Nanobody variants against an IS66 transposase C-terminal domain protein

The target is the Transposase IS66 C-terminal domain-containing protein from the Bacillus cereus group.

Target sequence: MFSNTPRGARGSAIMYSVVETAKENNLSPYHYLLYLFETLPNIDLNNKEEIDKVLPWSTELPPRCRLPKKVK

Starting nanobody, numbered sequentially along the chain: EVQLVESGGGLVQPGRSLTLSCAASGFTSSKYAMGWYRQAPGKQRELVAAIDSGITFYADSVKGRFTISRDNAKNSIYLQMNSLRPEDTALYYCAADRLSFDDITSYWGQGTQVTVSS

Computed backbone of the complex, before any changes:
């Protein structure tokens, strides 16, 4: 539903860089880029629940994607 | 029409080099995270390299030998493959991914065959 679909041109007209969006969500850009590319071939892109789990604001992202909290 | 077209595959001897190209049309590839996957017969598809906004990833099996690059003027990415080994034999795919607010856009090429054999 994503490649060459009217849906991509409608409510999702604003598109984001993977790396920049990772930064905005306190994710490691390297690990999130890796995670996204490793995961997308194995999920159903027509399944909203699967998509929601891999978006940058998901609570289900692997711990390796999250930037460490500041340490004293 | 959106297309990713891979080229540059072939039969080469171990230790030699190849450069794969992935030409994008129908979209501006510089706005996408892009990468290379490969799949050998009887094996699962694996991510080889990826690039977005100056960040690069390489699989451990190819680090130091393969280099991903992007040429925005040609709307293309490349994979320079040096010191090729028989285990690098696979069908190599290009892919492009971009996020939206609630969705993910993903494009794939059809692949180019790389065969490394004596």

All structures and binding effects described here are computed predictions, not measurements.

Trial 1 changes D to G at position 102, in the binder's CDR3, and predicted affinity holds steady. The backbone of D102 forms a hydrogen bond with target K48, whereas glycine gives up that bond and only grazes target I51, L55 and W57. Neither the bond nor the acidic side chain seems essential. The starting design remains the parent sequence, the best so far and the base for the next replacement.

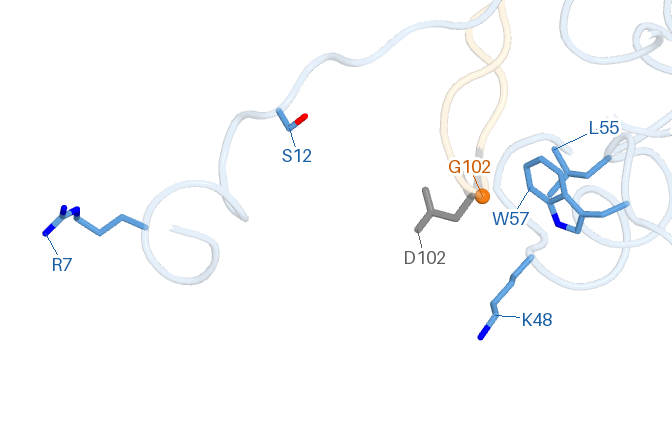
D to G at position 102, with the old side chain in gray, the new residue in orange and target K48, L55 and W57 in blue. In every panel, a dashed line is a polar contact in that particular model; the discussion ignores those that don't recur across predictions.

Trial 2, D to G at position 103, also leaves predicted affinity about the same. This CDR3 aspartate only brushes target S12, I51 and L55, and glycine stays just within reach of the latter two. There is apparently little to lose here, and the parent sequence keeps D103.

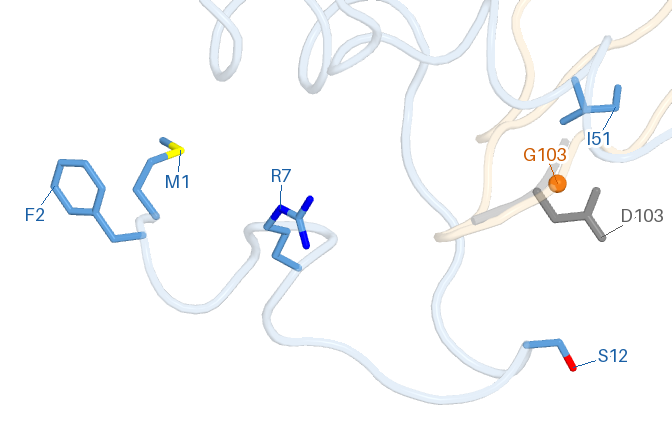
D to G at position 103, shown with target R7, S12 and I51.

Trial 3 changes F to V at position 57, in CDR2, and predicted affinity rises. The phenylalanine rests against Y30 and L34 on a target helix. Valine keeps both and adds target L33, which suggests that a smaller aliphatic side chain settles onto this hydrophobic surface better than a rigid ring. Elsewhere, binder L47 gains contact with target E38, while binder W108 loses target P41. V57 enters the parent sequence.

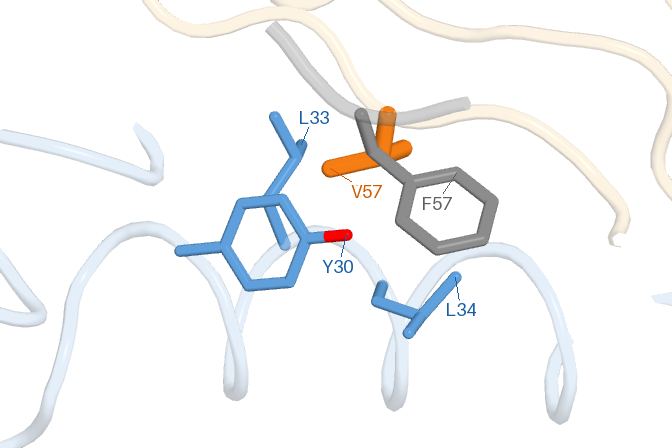
F to V at position 57, shown with target Y30, L33 and L34.

In trial 4, F to G at position 101 makes no real difference to predicted affinity. Despite its size, this CDR3 ring only skims target Y16, L55 and W57, and glycine has similarly faint contact with target S12 and W57. Binder R45 also loses its contact with target P41. The ring appears to contribute little, but removing it brings no gain, so F101 stays.

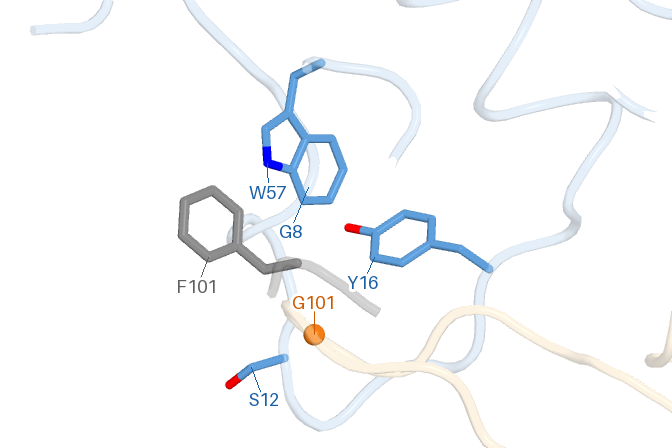
F to G at position 101, shown with target S12, Y16 and W57.

Trial 5 changes V to L at position 57, and predicted affinity stays level. Leucine covers the same target residues as valine: Y30, L33 and L34. Binder W108 regains target P41, while binder I55 loses target L33. The patch seems to accept either aliphatic side chain, and the parent sequence keeps valine.

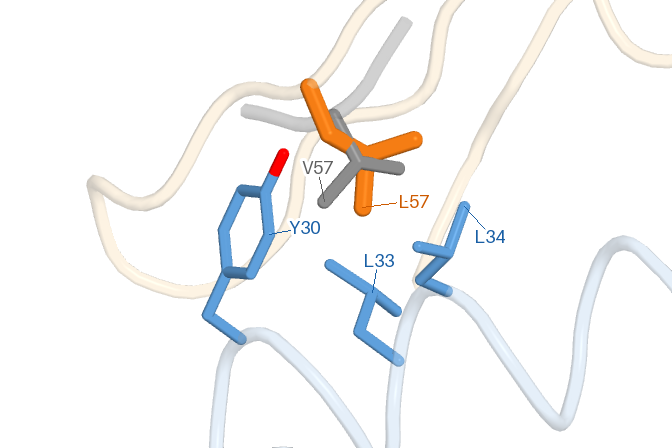
V to L at position 57, shown with target Y30, L33 and L34.

With A to W at position 50 in trial 6, predicted affinity falls sharply. Both residues at this CDR2 position lie against target F37, so the much larger side chain finds no new partner, and binder A33 loses its contact with target V18. Alanine probably leaves room for the target's ring, while tryptophan holds the surfaces apart. A50 is retained.

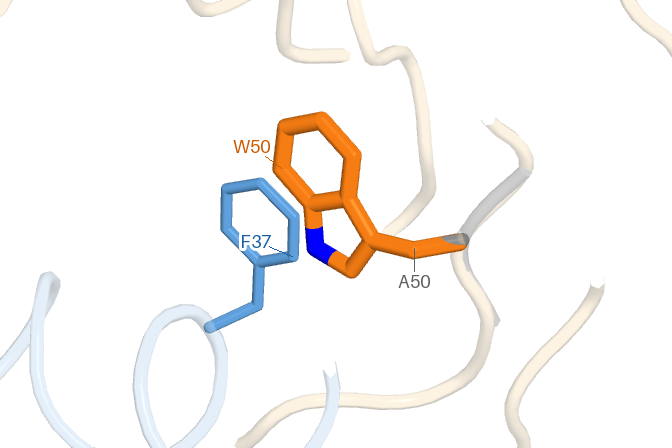
A to W at position 50, shown with target F37.

Trial 7 repeats D to G at position 102, now alongside V57, and predicted affinity rises. In this parent sequence the aspartate lacks its earlier hydrogen bond to target K48 and only grazes target I51, D52 and L55. Glycine lightly touches target K48, I51, L55 and W57, so new packing does not explain the gain. It may help to free the loop or remove a charge near target D52 when no hydrogen bond is sacrificed. G102 is carried forward, an example of a neutral replacement becoming useful in another background.

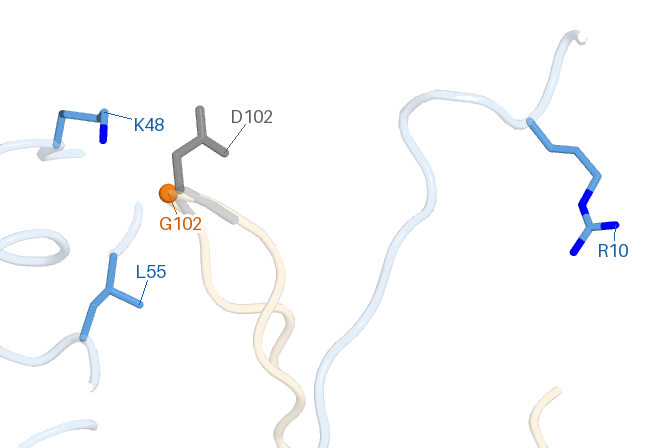
D to G at position 102, shown with target R10, K48 and L55.

Trial 8 changes L to Y at position 99, in CDR3, and predicted affinity falls steeply. L99 forms a main-chain hydrogen bond with the backbone of target Y16 and nestles among target Y16, V18, T21 and P56. The tyrosine variant cannot be placed reliably on the target, so its contacts are unknown. A longer ring with a polar tip plausibly overfills this site and disturbs the backbone pairing. The parent sequence keeps L99.

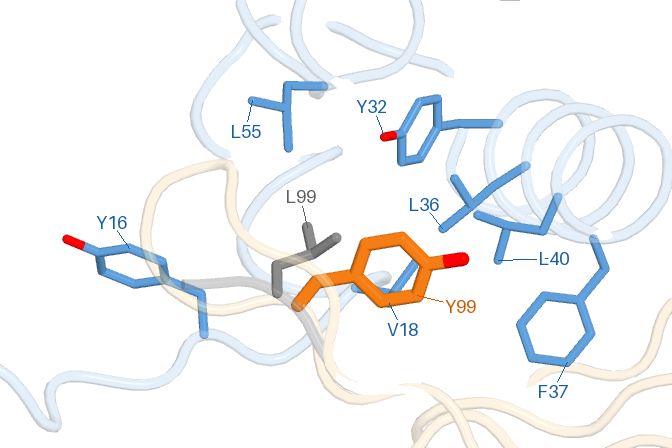
L to Y at position 99, overlaid on the parent's pose with target Y16, V18, L36 and F37.

Trial 9, I to L at position 104, brings a large fall in predicted affinity. This CDR3 isoleucine sits against a hydrophobic cluster of target L40, I51 and L55, and with leucine no dependable complex emerges. The two side chains match in size and differ in where they branch, so the site appears to need a particular shape as well as hydrophobicity. I104 stays.

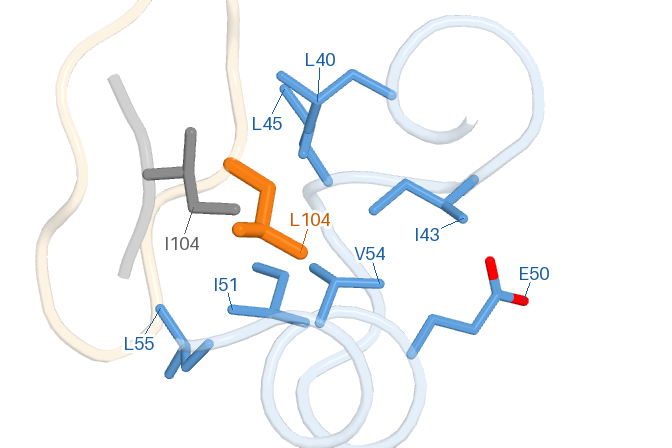
I to L at position 104, overlaid on the parent's pose with target L40, L45, I51 and L55.

In trial 10, T to I at position 105 leaves predicted affinity essentially unchanged. The threonine, also in CDR3, has only marginal contact with target M15, and isoleucine makes no lasting contact at all. The hydroxyl seems dispensable when the side chain remains compact and branched at its beta carbon. The replacement is not adopted.

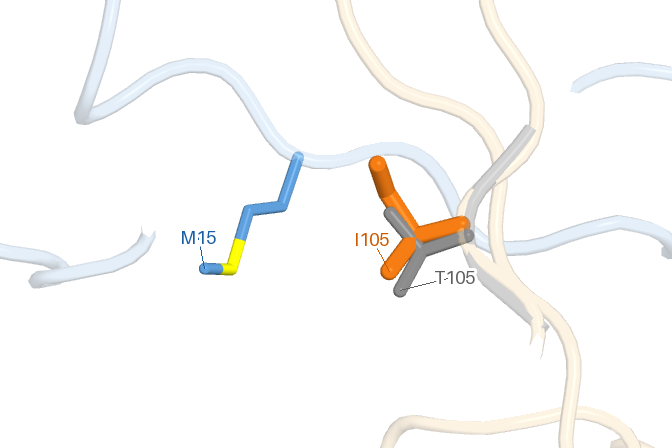
T to I at position 105, shown with target M15.

Trial 11 changes I to K at position 104, and predicted affinity falls far below that of the parent sequence. Lysine keeps contact with target L40 but loses I51 and L55, and binder L99 no longer packs against target Y16. A flexible, charged side chain is likely a poor match for this nonpolar cluster, since burying a charge without a partner is costly. Isoleucine is again retained.

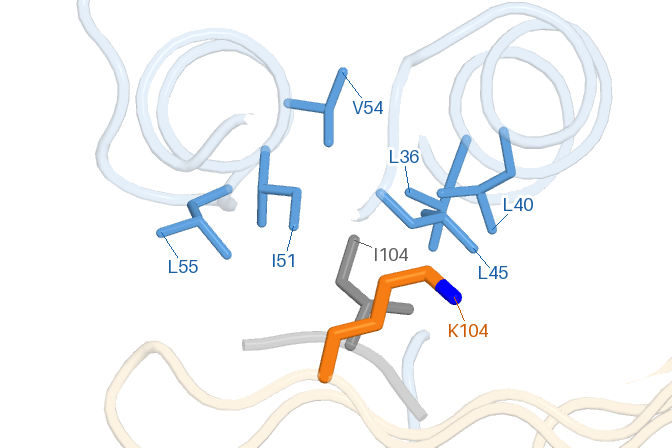
I to K at position 104, shown with target L40, I51 and L55.

With D to E at position 52 in trial 12, predicted affinity falls heavily. This CDR2 aspartate hydrogen bonds to target S17 and to the backbone of target V18 and V19, where a helix begins, and it also lies against target V19 and L33. A carboxylate suits the exposed amide groups at the start of a helix. Glutamate keeps the charge but yields no trustworthy binding geometry, probably because its extra methylene carries the carboxylate out of position. Binder D52 stays.

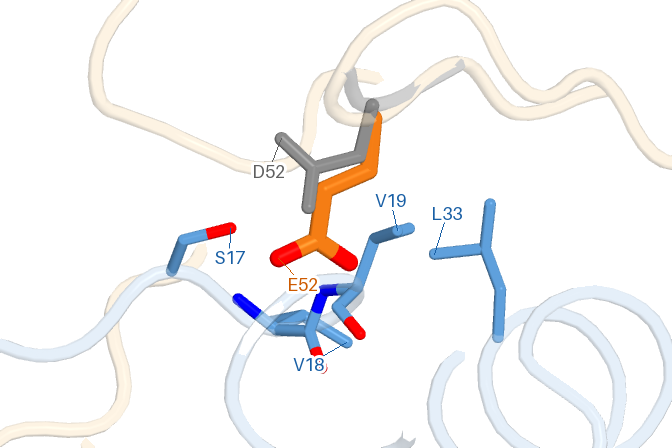
D to E at position 52, overlaid on the parent's pose with target S17, V18, V19 and L33.

Trial 13 changes S to R at position 53, and predicted affinity falls sharply. Serine sits against target V19, directly beside the hydrogen bonds of binder D52. The arginine variant has no reliable modelled position, so the cause is uncertain, but a long, charged side chain may crowd that close approach. The parent sequence keeps S53.

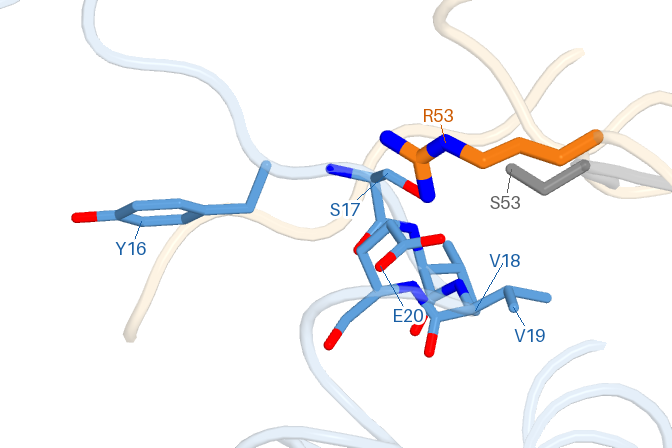
S to R at position 53, overlaid on the parent's pose with target S17, V19 and E20.

In trial 14, T to M at position 105 produces a steep fall in predicted affinity. Threonine merely brushes target M15, yet the methionine variant fails to give a convincing complex, a result the contacts do not explain. Since isoleucine is tolerated, beta branching here may help maintain the shape of CDR3. T105 remains.

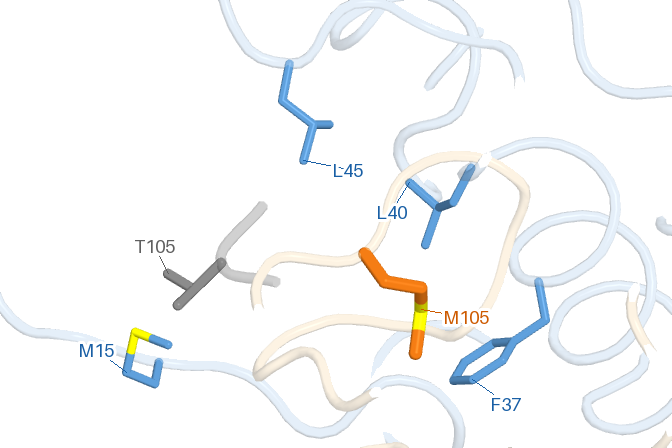
T to M at position 105, overlaid on the parent's pose with target M15, F37, L40 and L45.

Trial 15 changes S to L at position 106, in CDR3, and predicted affinity rises. Serine scarcely reaches target L45, whereas leucine packs against both L40 and L45. Binder I104 also gains contact with target L45, although binder L99 loses its packing against target Y16. Exchanging a small polar group for a nonpolar one appears to extend the hydrophobic patch around I104. L106 joins the parent sequence.

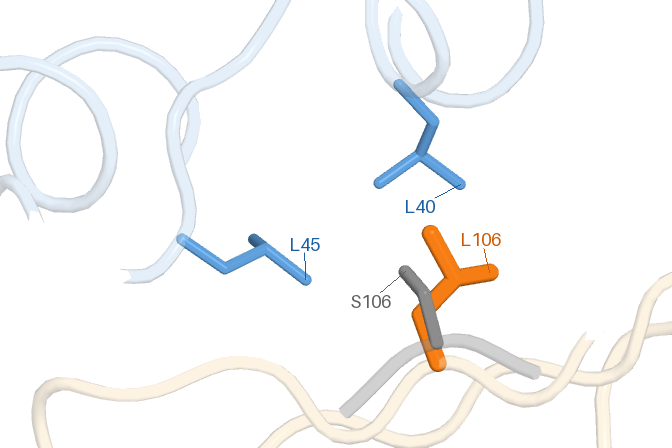
S to L at position 106, shown with target L40 and L45.

Trial 16, M to I at position 34, leaves predicted affinity about where it is. Both residues at this CDR1 position make only glancing contact with target F37. This side chain usually points into the nanobody's own core, which may be why a hydrophobic exchange matters little at the interface. M34 is kept.

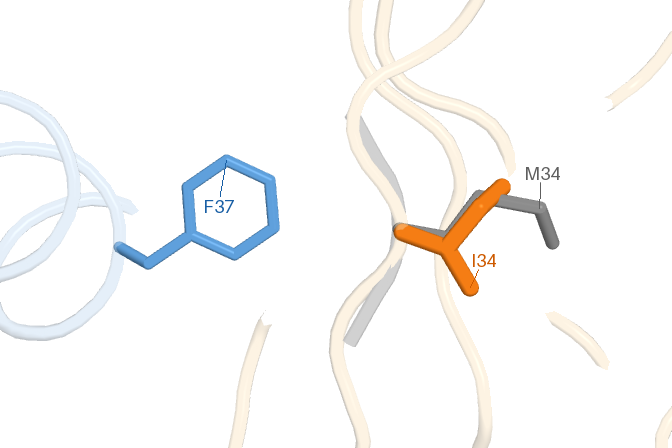
M to I at position 34, shown with target F37.

Trial 17 returns to D to G at position 103, now with V57, G102 and L106 in place, and predicted affinity holds steady. Aspartate and glycine both just graze target I51 and L55. Unlike the same replacement at position 102, this one is neutral in both backgrounds, and D103 stays.

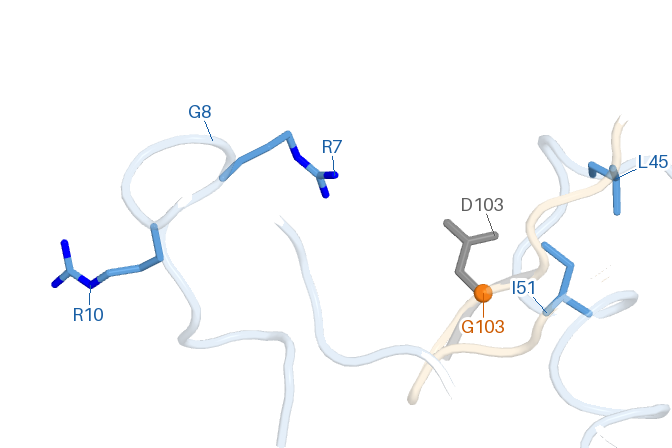
D to G at position 103, shown with target R10, L45 and I51.

In trial 18, with R to I at position 98, predicted affinity falls. This CDR3 arginine lies against target M15 and hydrogen bonds to its backbone. Isoleucine preserves the packing but has no polar side-chain group, and the bond disappears. New contacts from binder Y32 to target M15 and from binder L99 to target Y16 do not compensate, which suggests that the hydrogen bond matters. The parent sequence keeps R98.

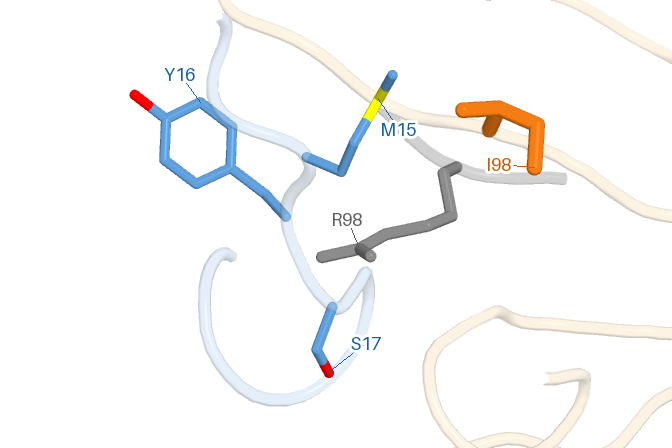
R to I at position 98, shown with target M15, Y16 and S17.

Trial 19 changes T to W at position 105, and predicted affinity falls by a wide margin. In this parent sequence threonine rests against target M15, while the tryptophan variant cannot be positioned with any certainty. Together with the isoleucine and methionine results, this points to a need for a compact, beta-branched residue. The replacement is not adopted.

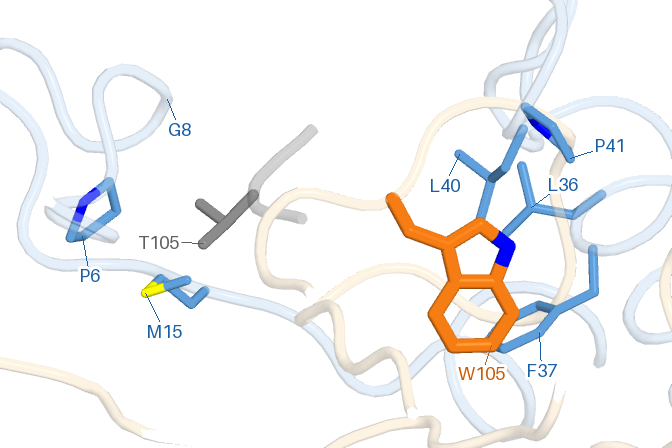
T to W at position 105, overlaid on the parent's pose with target M15, L36, F37 and L40.

The best design overall combines F to V at position 57, D to G at position 102 and S to L at position 106. Its predicted affinity is far above that of the start, and its interface is modelled with confidence.

Final sequence: EVQLVESGGGLVQPGRSLTLSCAASGFTSSKYAMGWYRQAPGKQRELVAAIDSGITVYADSVKGRFTISRDNAKNSIYLQMNSLRPEDTALYYCAADRLSFGDITLYWGQGTQVTVSS

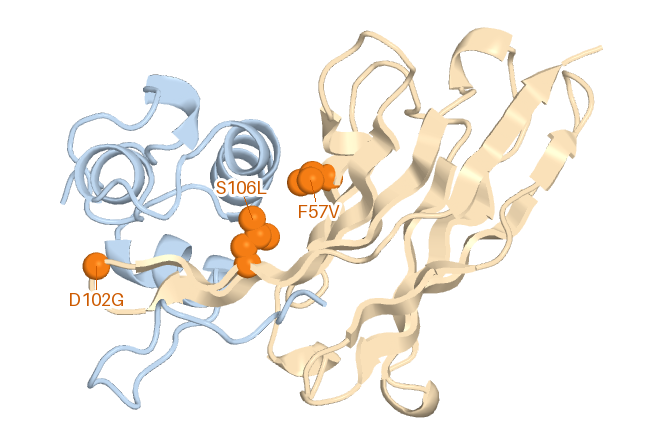
The whole final complex, with the target in pale blue, the binder in pale orange and the side chains that differ from the start as orange spheres.

The predictions favor a binder that makes precise hydrogen bonds along the target stretch from M15 to V19. Binder D52 bonds to target S17 and the backbone of V18 and V19, binder R98 to the backbone of target M15, and the main chain of binder L99 to that of target Y16. The preferred residues are a short carboxylate at 52 with a small neighbour at 53, a hydrogen bond donor at 98, and leucine over a larger aromatic at 99.

Around those bonds, the predictions favor closely fitted nonpolar side chains. Target F37 is enclosed by binder A33, Y37, L47, A50 and D97, of which only position 50 is varied here, and it is best left small. The target surface of Y30, L33 and L34 is covered by binder I55 and a valine or leucine at 57. The target cluster of L40, L45 and I51 is best met by isoleucine at 104 and leucine at 106, with threonine or isoleucine between them. Glycine at 102 helps once V57 is present, while binder positions 34, 101 and 103 tolerate the replacements tried. The changes to avoid, on these predictions, are added bulk at 50, 53 or 99, a longer acid at 52, loss of the donor at 98, altered branching or a charge at 104, and a long or bulky side chain at 105.